The target is a DinB family protein from Chloroflexota.

Target sequence: MLNADDLIRYVTGVHARTYEAVERLRDEDLAWQPGTGEFTTGELVTHIANSRVMNTESLQTGRLRYKGHTVRPGTNVLTMRQLILRTGKKTIAGLVDADLEQVIPAADGHTLPAWRRVIAGLIEHETHHRSQLCEYLRQMGLEPPPLFGLHAEDLPR

Starting minibinder sequence: MTFKELIKFGLSRRLRIVKSYRKAGKEDSPEYQSHMDVVDEKLEVAIEIMSKEEIRKIFEAAR

In silico complex, binder last:
């Protein structure tokens, strides 16, 4: 049976590794993008943060209200770090309060238990976009946080 | 479903995806790296809740 403490520990680890990637950014990096139509770095960080808010709020109601990923004029890396920390705290507070077994509506008209929203929306979605952020760092000539203990030669063949 | 089972099934699924990319010769794609990063994140959790033998079995089953 899933419990809140296990999921909070999981989410906390994801948040810590996201923050490590975000704190590698410089102000000049926020406008960078790999190509037209792709997220800029600032939009990607904002997307991660606002996805946390959307998924956390939906734990009570099932409603998915996405605020977007527009980067306000004058935004710098300090603002990006503050946004990630603030939305991280909000996510943990929401998990403490959530009934993880409560059945909530999905966008497609089906239903799901709230813990699935945590797994899909607060863990796997963020891990995917953190990987994207790490790739942005590499393409900008910055060093992303290392992967945990994993090397290609350590994988089973 | 227990938390351990959740992590095990997530690892197994991602490893199958990774194998598919290797078979297709797409190891240098951004998509492959993204799946590997998910594997790494789940492995970080797995080593705290599973034995090394349990993790090896998961990886061997996905080869």
């Amino acid at each position: 049976m899933l419990n809140a403490d296990d999921l909070i520990r999981y989410v906390t680890g994801v948040h810590a590794r996201t923050y490590e990637a975000v704190e590698r950014l410089r102000d000049e990096d926020l406008a960078w993008q790999p190509g037209t139509g792709e997220f800029t770095t600032g939009e990607l960080v904002t997307h991660i943060a606002n996805s946390r808010v959307m998924n956390t709020e939906s734990l009570q109601t099932g409603r998915l209200r996405y605020k977007g990923h527009t980067v306000r004029p004058g935004t710098n890396v300090l603002t990006m770090r503050q946004l990630i920390l603030r939305t991280g705290k909000k996510t943990i507070a929401g998990l403490v309060d959530a009934d993880l077994e409560q059945v909530i509506p999905a966008a497609d008209g089906h239903t799901l238990p709230a813990w699935r929203r945590v797994i899909a929306g607060l863990i796997e979605h963020e891990t995917h976009h953190r990987s994207q952020l790490c790739e942005y760092l590499r393409q900008m000539g910055l060093e992303p946080p290392p992967l945990f203990g994993l090397h290609a030669e350590d994988l089973p063949r | 479903m227990t938390f351990k089972e959740l992590i095990k099934f997530g690892l197994s699924r991602r490893l199958r995806i990774v194998k598919s990319y290797r078979k297709a010769g797409k190891e240098d794609s951004p998509e492959y790296q993204s799946h590997m990063d998910v594997v790494d994140e789940k492995l970080e959790v797995a080593i705290e809740i599973m034995s090394k033998e349990e993790i090896r079995k998961i990886f061997e089953a996905a080869r």

All structures and binding outcomes here are computed predictions, not measurements.

## Glu41 to Asp

Changing the binder's Glu41 to Asp, in helix 2, leaves predicted binding essentially unchanged. The shorter acid keeps the salt bridges to target Arg17 and Arg130, which may be why it is tolerated, and trades packing on Val14 for a hydrogen bond to Thr127. Elsewhere, polar contacts with target Glu124 and His128 are lost. The starting design remains the running best.

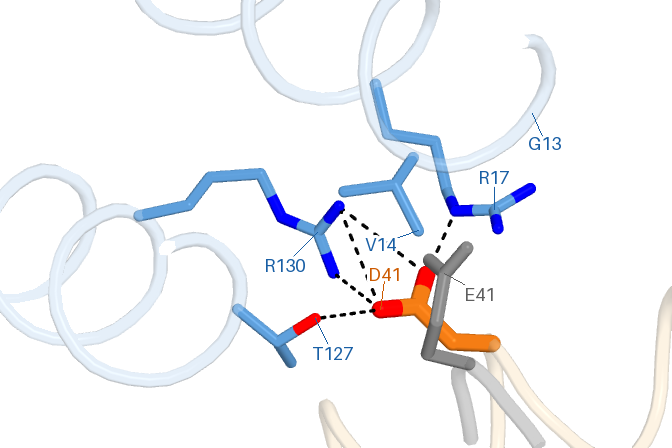
Glu41 to Asp near target Arg17, Thr127 and Arg130, with the old side chain gray, the new one orange and target residues blue. Here and below, any dashes link polar atoms that lie close in one sampled model; the text follows the consensus of the predictions, so the two can differ.

## Ser34 to Ala

Ser34 to Ala, in helix 2, is expected to hurt. The serine hydrogen-bonds to target His128, and the mutant cannot be placed reliably on the target. Alanine has no hydroxyl, so loss of that bond is a likely cause.

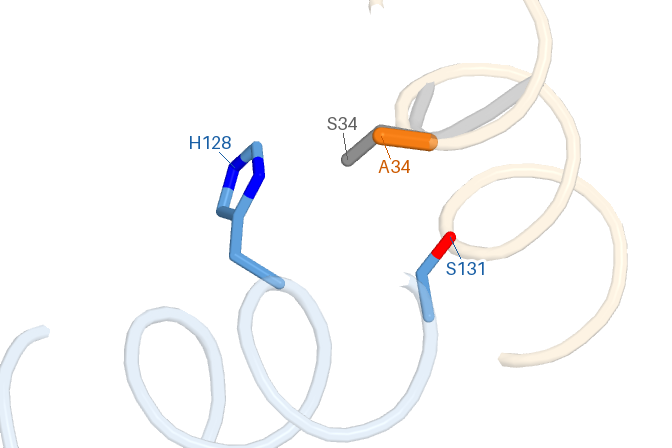
Ser34 to Ala, overlaid on the earlier pose, near target His128 and Ser131.

## His35 to Ile

Predicted binding is reduced by His35 to Ile. This helix 2 histidine has no consistent contact with the target, and the mutant's binding mode is uncertain, so the contacts do not explain the loss.

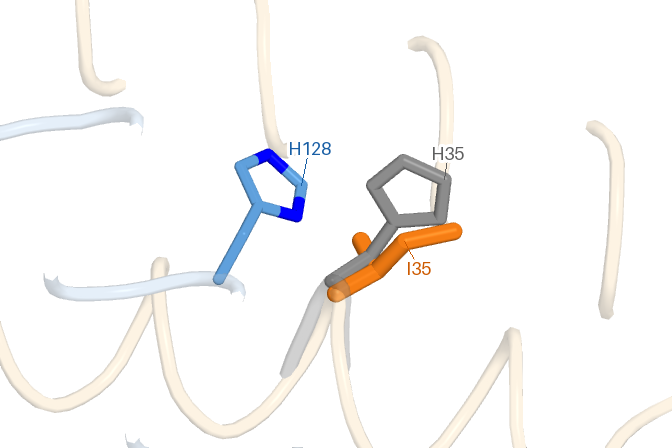
His35 to Ile, overlaid on the earlier pose, near target His128.

## Asp40 to Pro

Asp40 to Pro is predicted to destabilize the complex. The aspartate forms a salt bridge with target Arg17, whereas the mutant has no well-defined pose. Proline removes the charge and lacks the backbone NH that a helix uses for hydrogen bonding, so it may also distort helix 2.

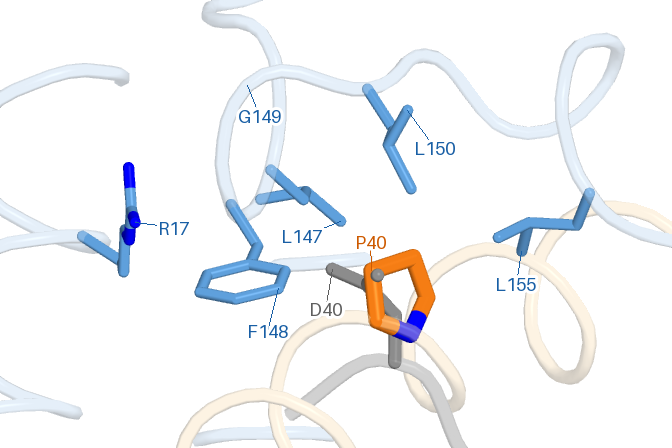
Asp40 to Pro, with target Arg17, Phe148 and Leu150.

## Val45 to Leu

With Val45 to Leu, in helix 2, predicted binding is reduced. Valine rests against target Tyr10, and the mutant's placement is unclear. Both side chains are hydrophobic, but the longer leucine may fit poorly beside the ring.

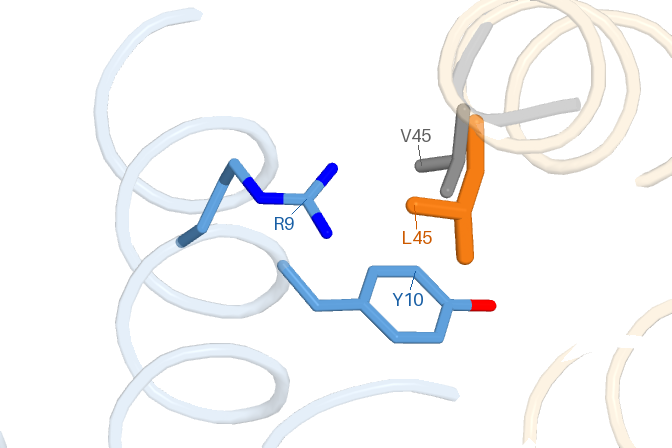
Val45 to Leu, overlaid on the earlier pose, near target Arg9 and Tyr10.

## Asp37 to Ser

The helix 2 edit Asp37 to Ser is expected to hurt. Aspartate packs against target Ser131 and hydrogen-bonds to it, while no dependable pose emerges for the mutant. A shorter, neutral serine may be a poorer partner for that hydroxyl.

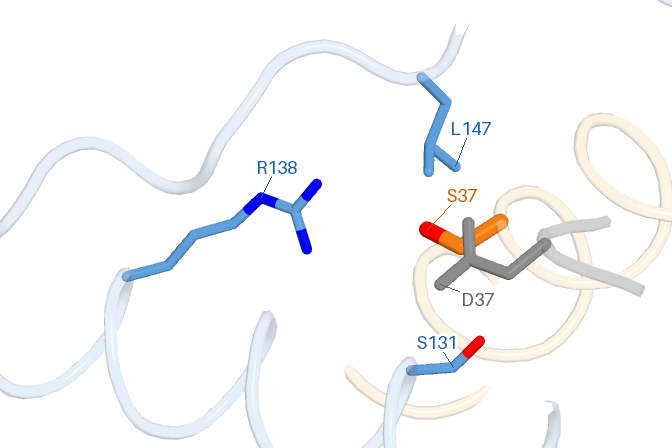
Asp37 to Ser, with target Ser131, Arg138 and Leu147.

## Met36 to Leu

Met36 to Leu is predicted to stabilize the complex greatly. The helix 2 methionine makes no lasting target contact, but leucine settles against Leu150 and Leu155 in the target's C-terminal loop. Binder Val18 and Lys19 also reach target Pro156, and Lys19 meets Arg157, although binder Phe59 leaves Leu155. The branched, helix-friendly leucine plausibly suits this hydrophobic patch better than flexible methionine. This mutant becomes the running best.

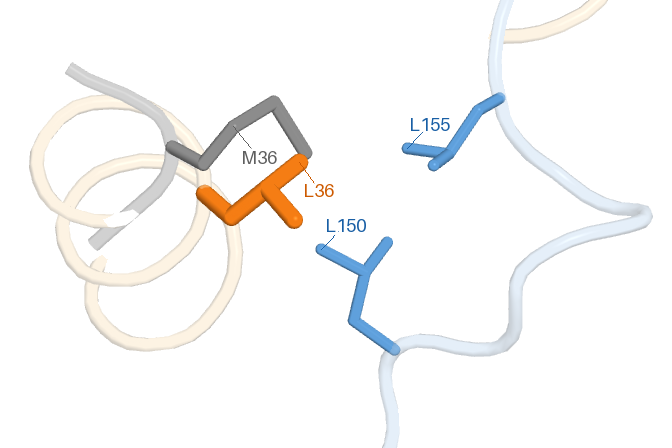
Met36 to Leu, with target Leu150 and Leu155.

## Ile47 to Trp

Ile47 to Trp, in helix 2, reduces predicted binding relative to the new running best. Both side chains lie against target Phe148. The large indole finds no additional partner, so its bulk may be a burden here.

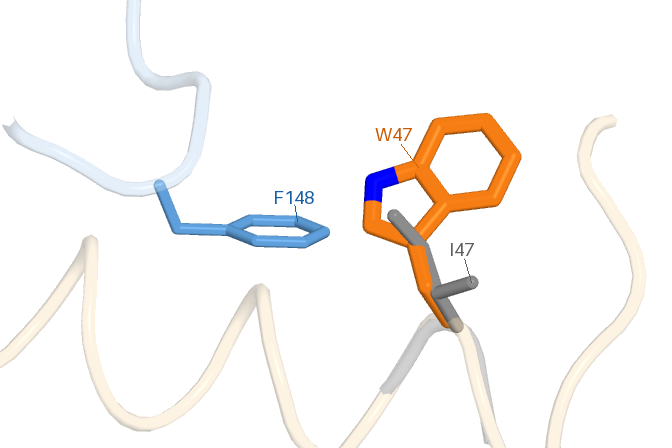
Ile47 to Trp beside target Phe148.

## Tyr32 to Glu

Tyr32 to Glu is expected to hurt badly. The helix 2 tyrosine only grazes target Leu155, yet the mutant has no reliable pose. So slight a contact hardly explains the loss; perhaps the ring supports the binder's own fold.

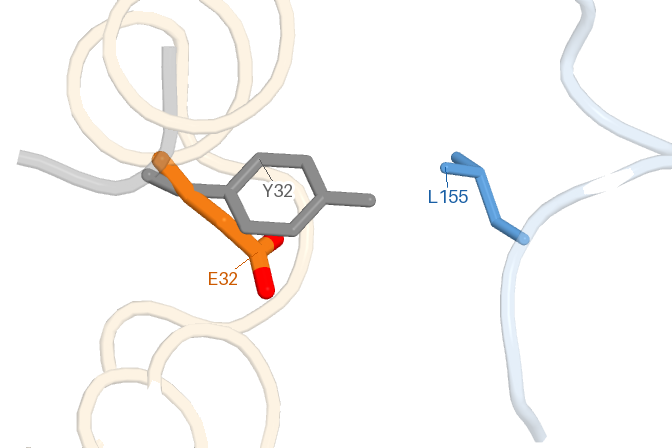
Tyr32 to Glu, overlaid on the earlier pose, near target Leu155.

## Arg14 to Lys

Predicted binding is sharply reduced by Arg14 to Lys, in helix 1. Arginine forms a salt bridge with target Glu124, which lysine scarcely reaches. A new bridge from binder Glu48 to target Arg9 does not compensate. Positive charge alone seems insufficient: arginine's reach and broad guanidinium group probably matter.

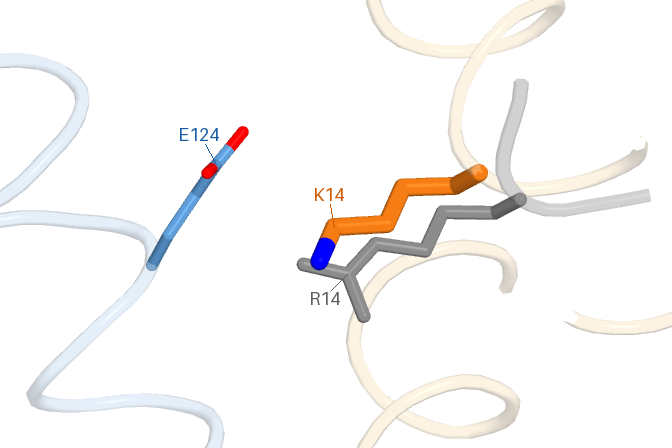
Arg14 to Lys near target Glu124.

## Ile7 to Thr

Ile7 to Thr, in helix 1, is predicted to destabilize the complex strongly. Isoleucine sits against target Tyr10, and the mutant's position on the target is uncertain. The smaller, more polar threonine likely covers the aromatic ring less well.

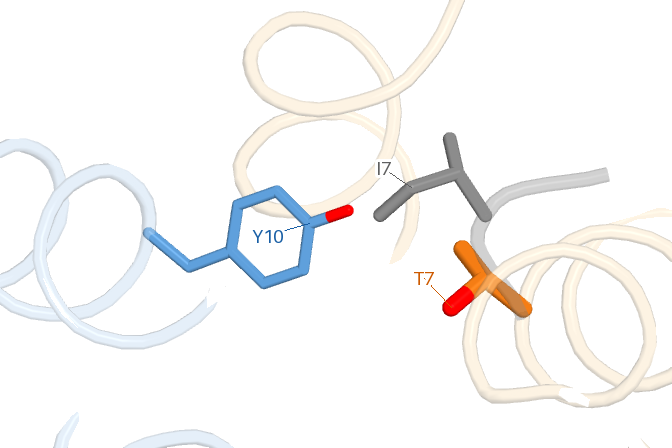
Ile7 to Thr beside target Tyr10.

## Lys42 to His

With Lys42 to His, in helix 2, predicted binding is greatly improved. Lysine hydrogen-bonds to target Tyr10 and forms a salt bridge with Glu124. Histidine hydrogen-bonds to both, packs against both and adds a backbone hydrogen bond to Tyr10. A compact polar ring apparently serves here better than a flexible charged chain.

The binder also shifts, which may contribute. Its Leu6 meets target Trp115, its Arg13 pairs with Glu124 and its Asp37 touches Phe148, while the contacts of its Val18 and Lys19 with the target's tail disappear. This mutant, which retains Leu36, becomes the running best.

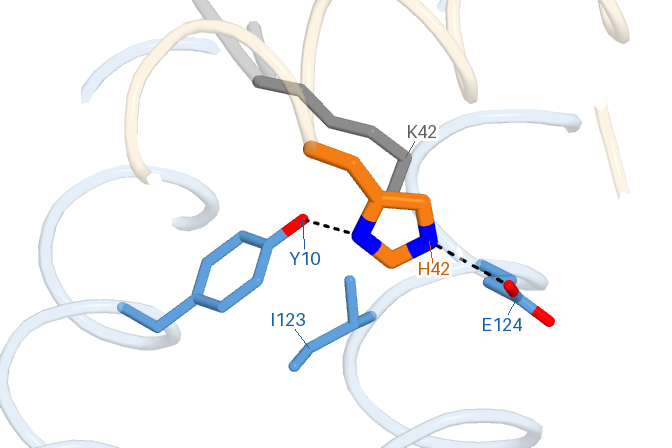
Lys42 to His, with target Tyr10, Ile123 and Glu124.

## Lys19 to Arg

Lys19 to Arg is expected to make little difference. The helix 1 lysine now has no regular target partner, and arginine merely brushes target Arg157. The position appears peripheral in this pose, and the edit is not kept.

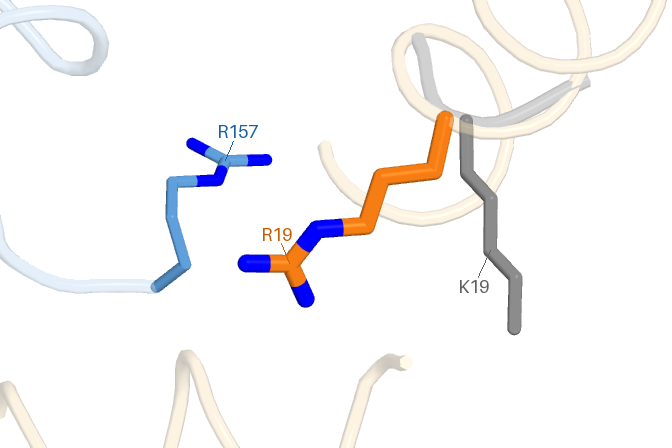
Lys19 to Arg near target Arg157.

## Glu44 to Leu

Predicted binding is about the same after Glu44 to Leu, in helix 2. Both residues pack against target Arg17 and Phe148. Leucine gives up the Arg17 salt bridge and hydrogen bonds to the backbone of Gly149 and Leu150, but gains packing on Leu150. Elsewhere, hydrogen bonds to target His151 and Thr127 vanish, as does a like-charge approach between binder Arg63 and target Arg157. Gains and losses may cancel, and the running best stands.

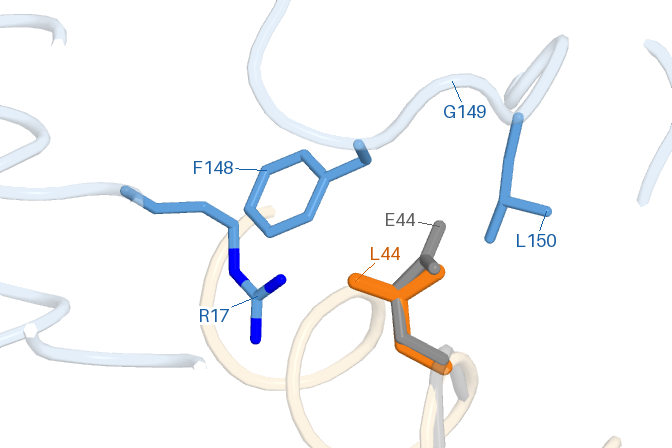
Glu44 to Leu, with target Arg17, Phe148, Gly149 and Leu150.

## Val38 to His

Val38 to His, in helix 2, is predicted to destabilize the complex severely. Valine nestles against target Glu124 and Thr127; histidine hydrogen-bonds to Glu124 and touches Thr127 and His128. The binder moves, gaining contacts with the target's tail but losing those of its Met1 with target Leu2 and Trp115, and of its Leu6 with Trp115. The larger ring may pry the surfaces out of register despite its new bonds.

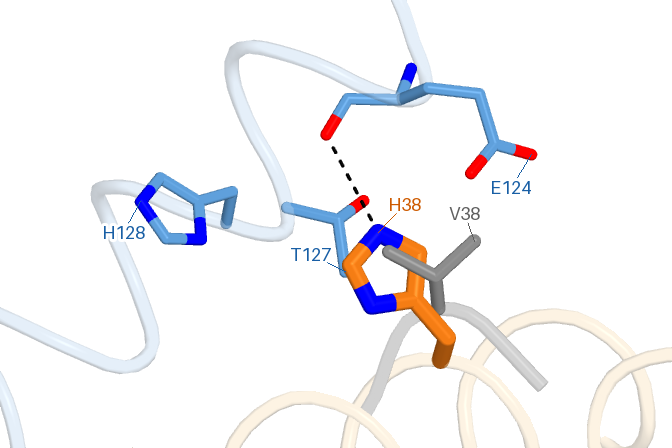
Val38 to His, with target Glu124, Thr127 and His128.

## Glu41 to Val

Glu41 to Val is expected to hurt considerably. In the running best, this glutamate bridges target Arg17 and Arg130, hydrogen-bonds to Thr127 and packs among Tyr10, Val14 and Phe148. Valine offers only packing, on Tyr10, Arg17 and Thr127. The pose changes, and binder Phe3 loses target Leu7 while binder Arg13 loses Glu124. Since aspartate is tolerated in the starting design, the negative charge is probably the key feature.

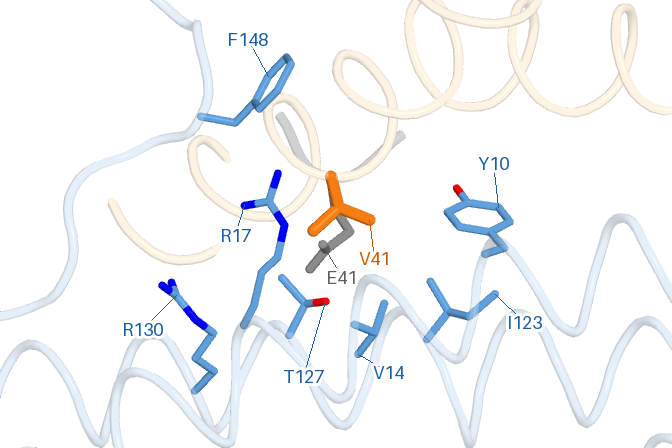
Glu41 to Val, with target Tyr10, Arg17, Thr127 and Arg130.

## Leu6 to Tyr

Leu6 to Tyr, in helix 1, greatly reduces predicted binding. Leucine fits among the hydrophobic target residues Leu2, Trp115 and Ile119, whereas the mutant cannot be positioned with confidence. A rigid ring with a hydroxyl may be too large or polar for that patch.

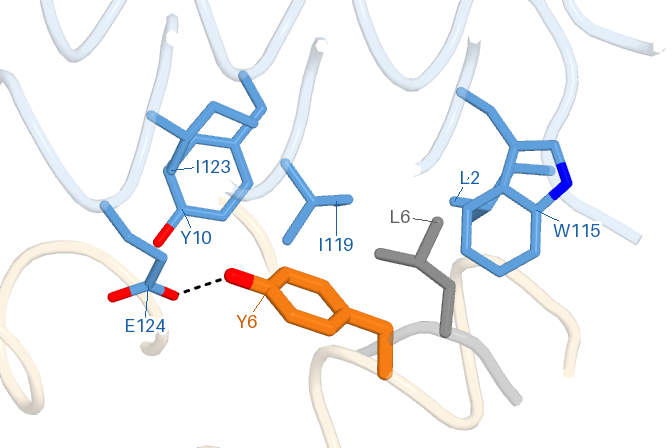
Leu6 to Tyr, with target Leu2, Tyr10, Trp115 and Ile119.

## Leu6 to Arg

Leu6 to Arg is predicted to destabilize the complex markedly. Leucine's packing on the same target patch gives way to an uncertain binding mode. Arginine, like tyrosine, is larger and more polar, suggesting that the site prefers a modest aliphatic side chain.

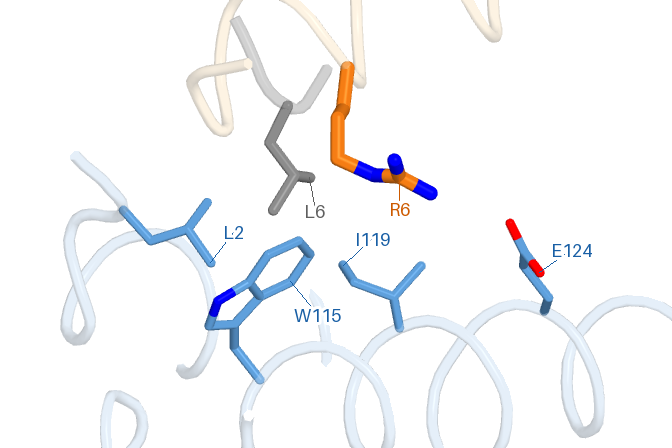
Leu6 to Arg, with target Leu2, Trp115, Ile119 and Glu124.

## What the predictions favor

The best design overall combines Met36 to Leu and Lys42 to His, and its predicted binding is greatly improved over the start.

Final sequence: MTFKELIKFGLSRRLRIVKSYRKAGKEDSPEYQSHLDVVDEHLEVAIEIMSKEEIRKIFEAAR

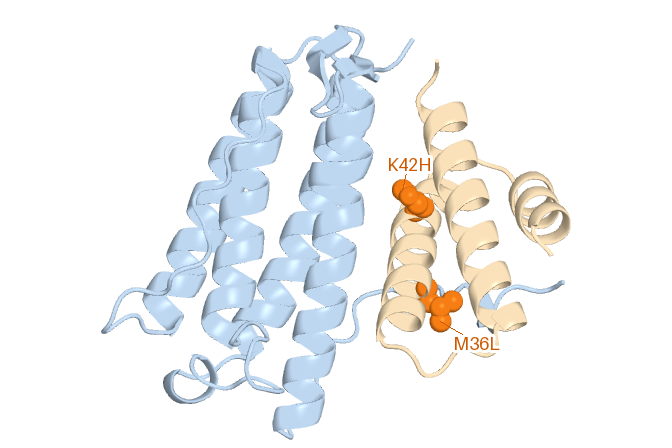
The final complex, with the target pale blue, the binder pale orange and the changed side chains, Leu36 and His42, as orange spheres.

On binder helix 1, the predictions favor hydrophobic side chains: Phe3 and Ile7 against target Tyr10, and Leu6 among target Leu2, Trp115 and Ile119. Binder Arg13 and Arg14 pair with target Glu124, and arginine is much preferred to lysine at position 14.

On helix 2, they favor an acid at 41 for target Arg17 and Arg130, histidine at 42 between target Tyr10 and Glu124, and compact valines at 38 and 45. Binder Ser34 and Asp37 supply hydrogen bonds to target His128 and Ser131. Leucine is favored at 36, although its contacts with the target's loop do not persist in the final model. Binder Tyr32 and His35 also seem worth keeping, for reasons the contacts leave open, while position 19 tolerates arginine and 44 tolerates leucine.

The predictions argue against extra bulk at binder positions 6, 38, 45 and 47, polar replacements at 6 and 7, proline at 40, and removing the charge at 41.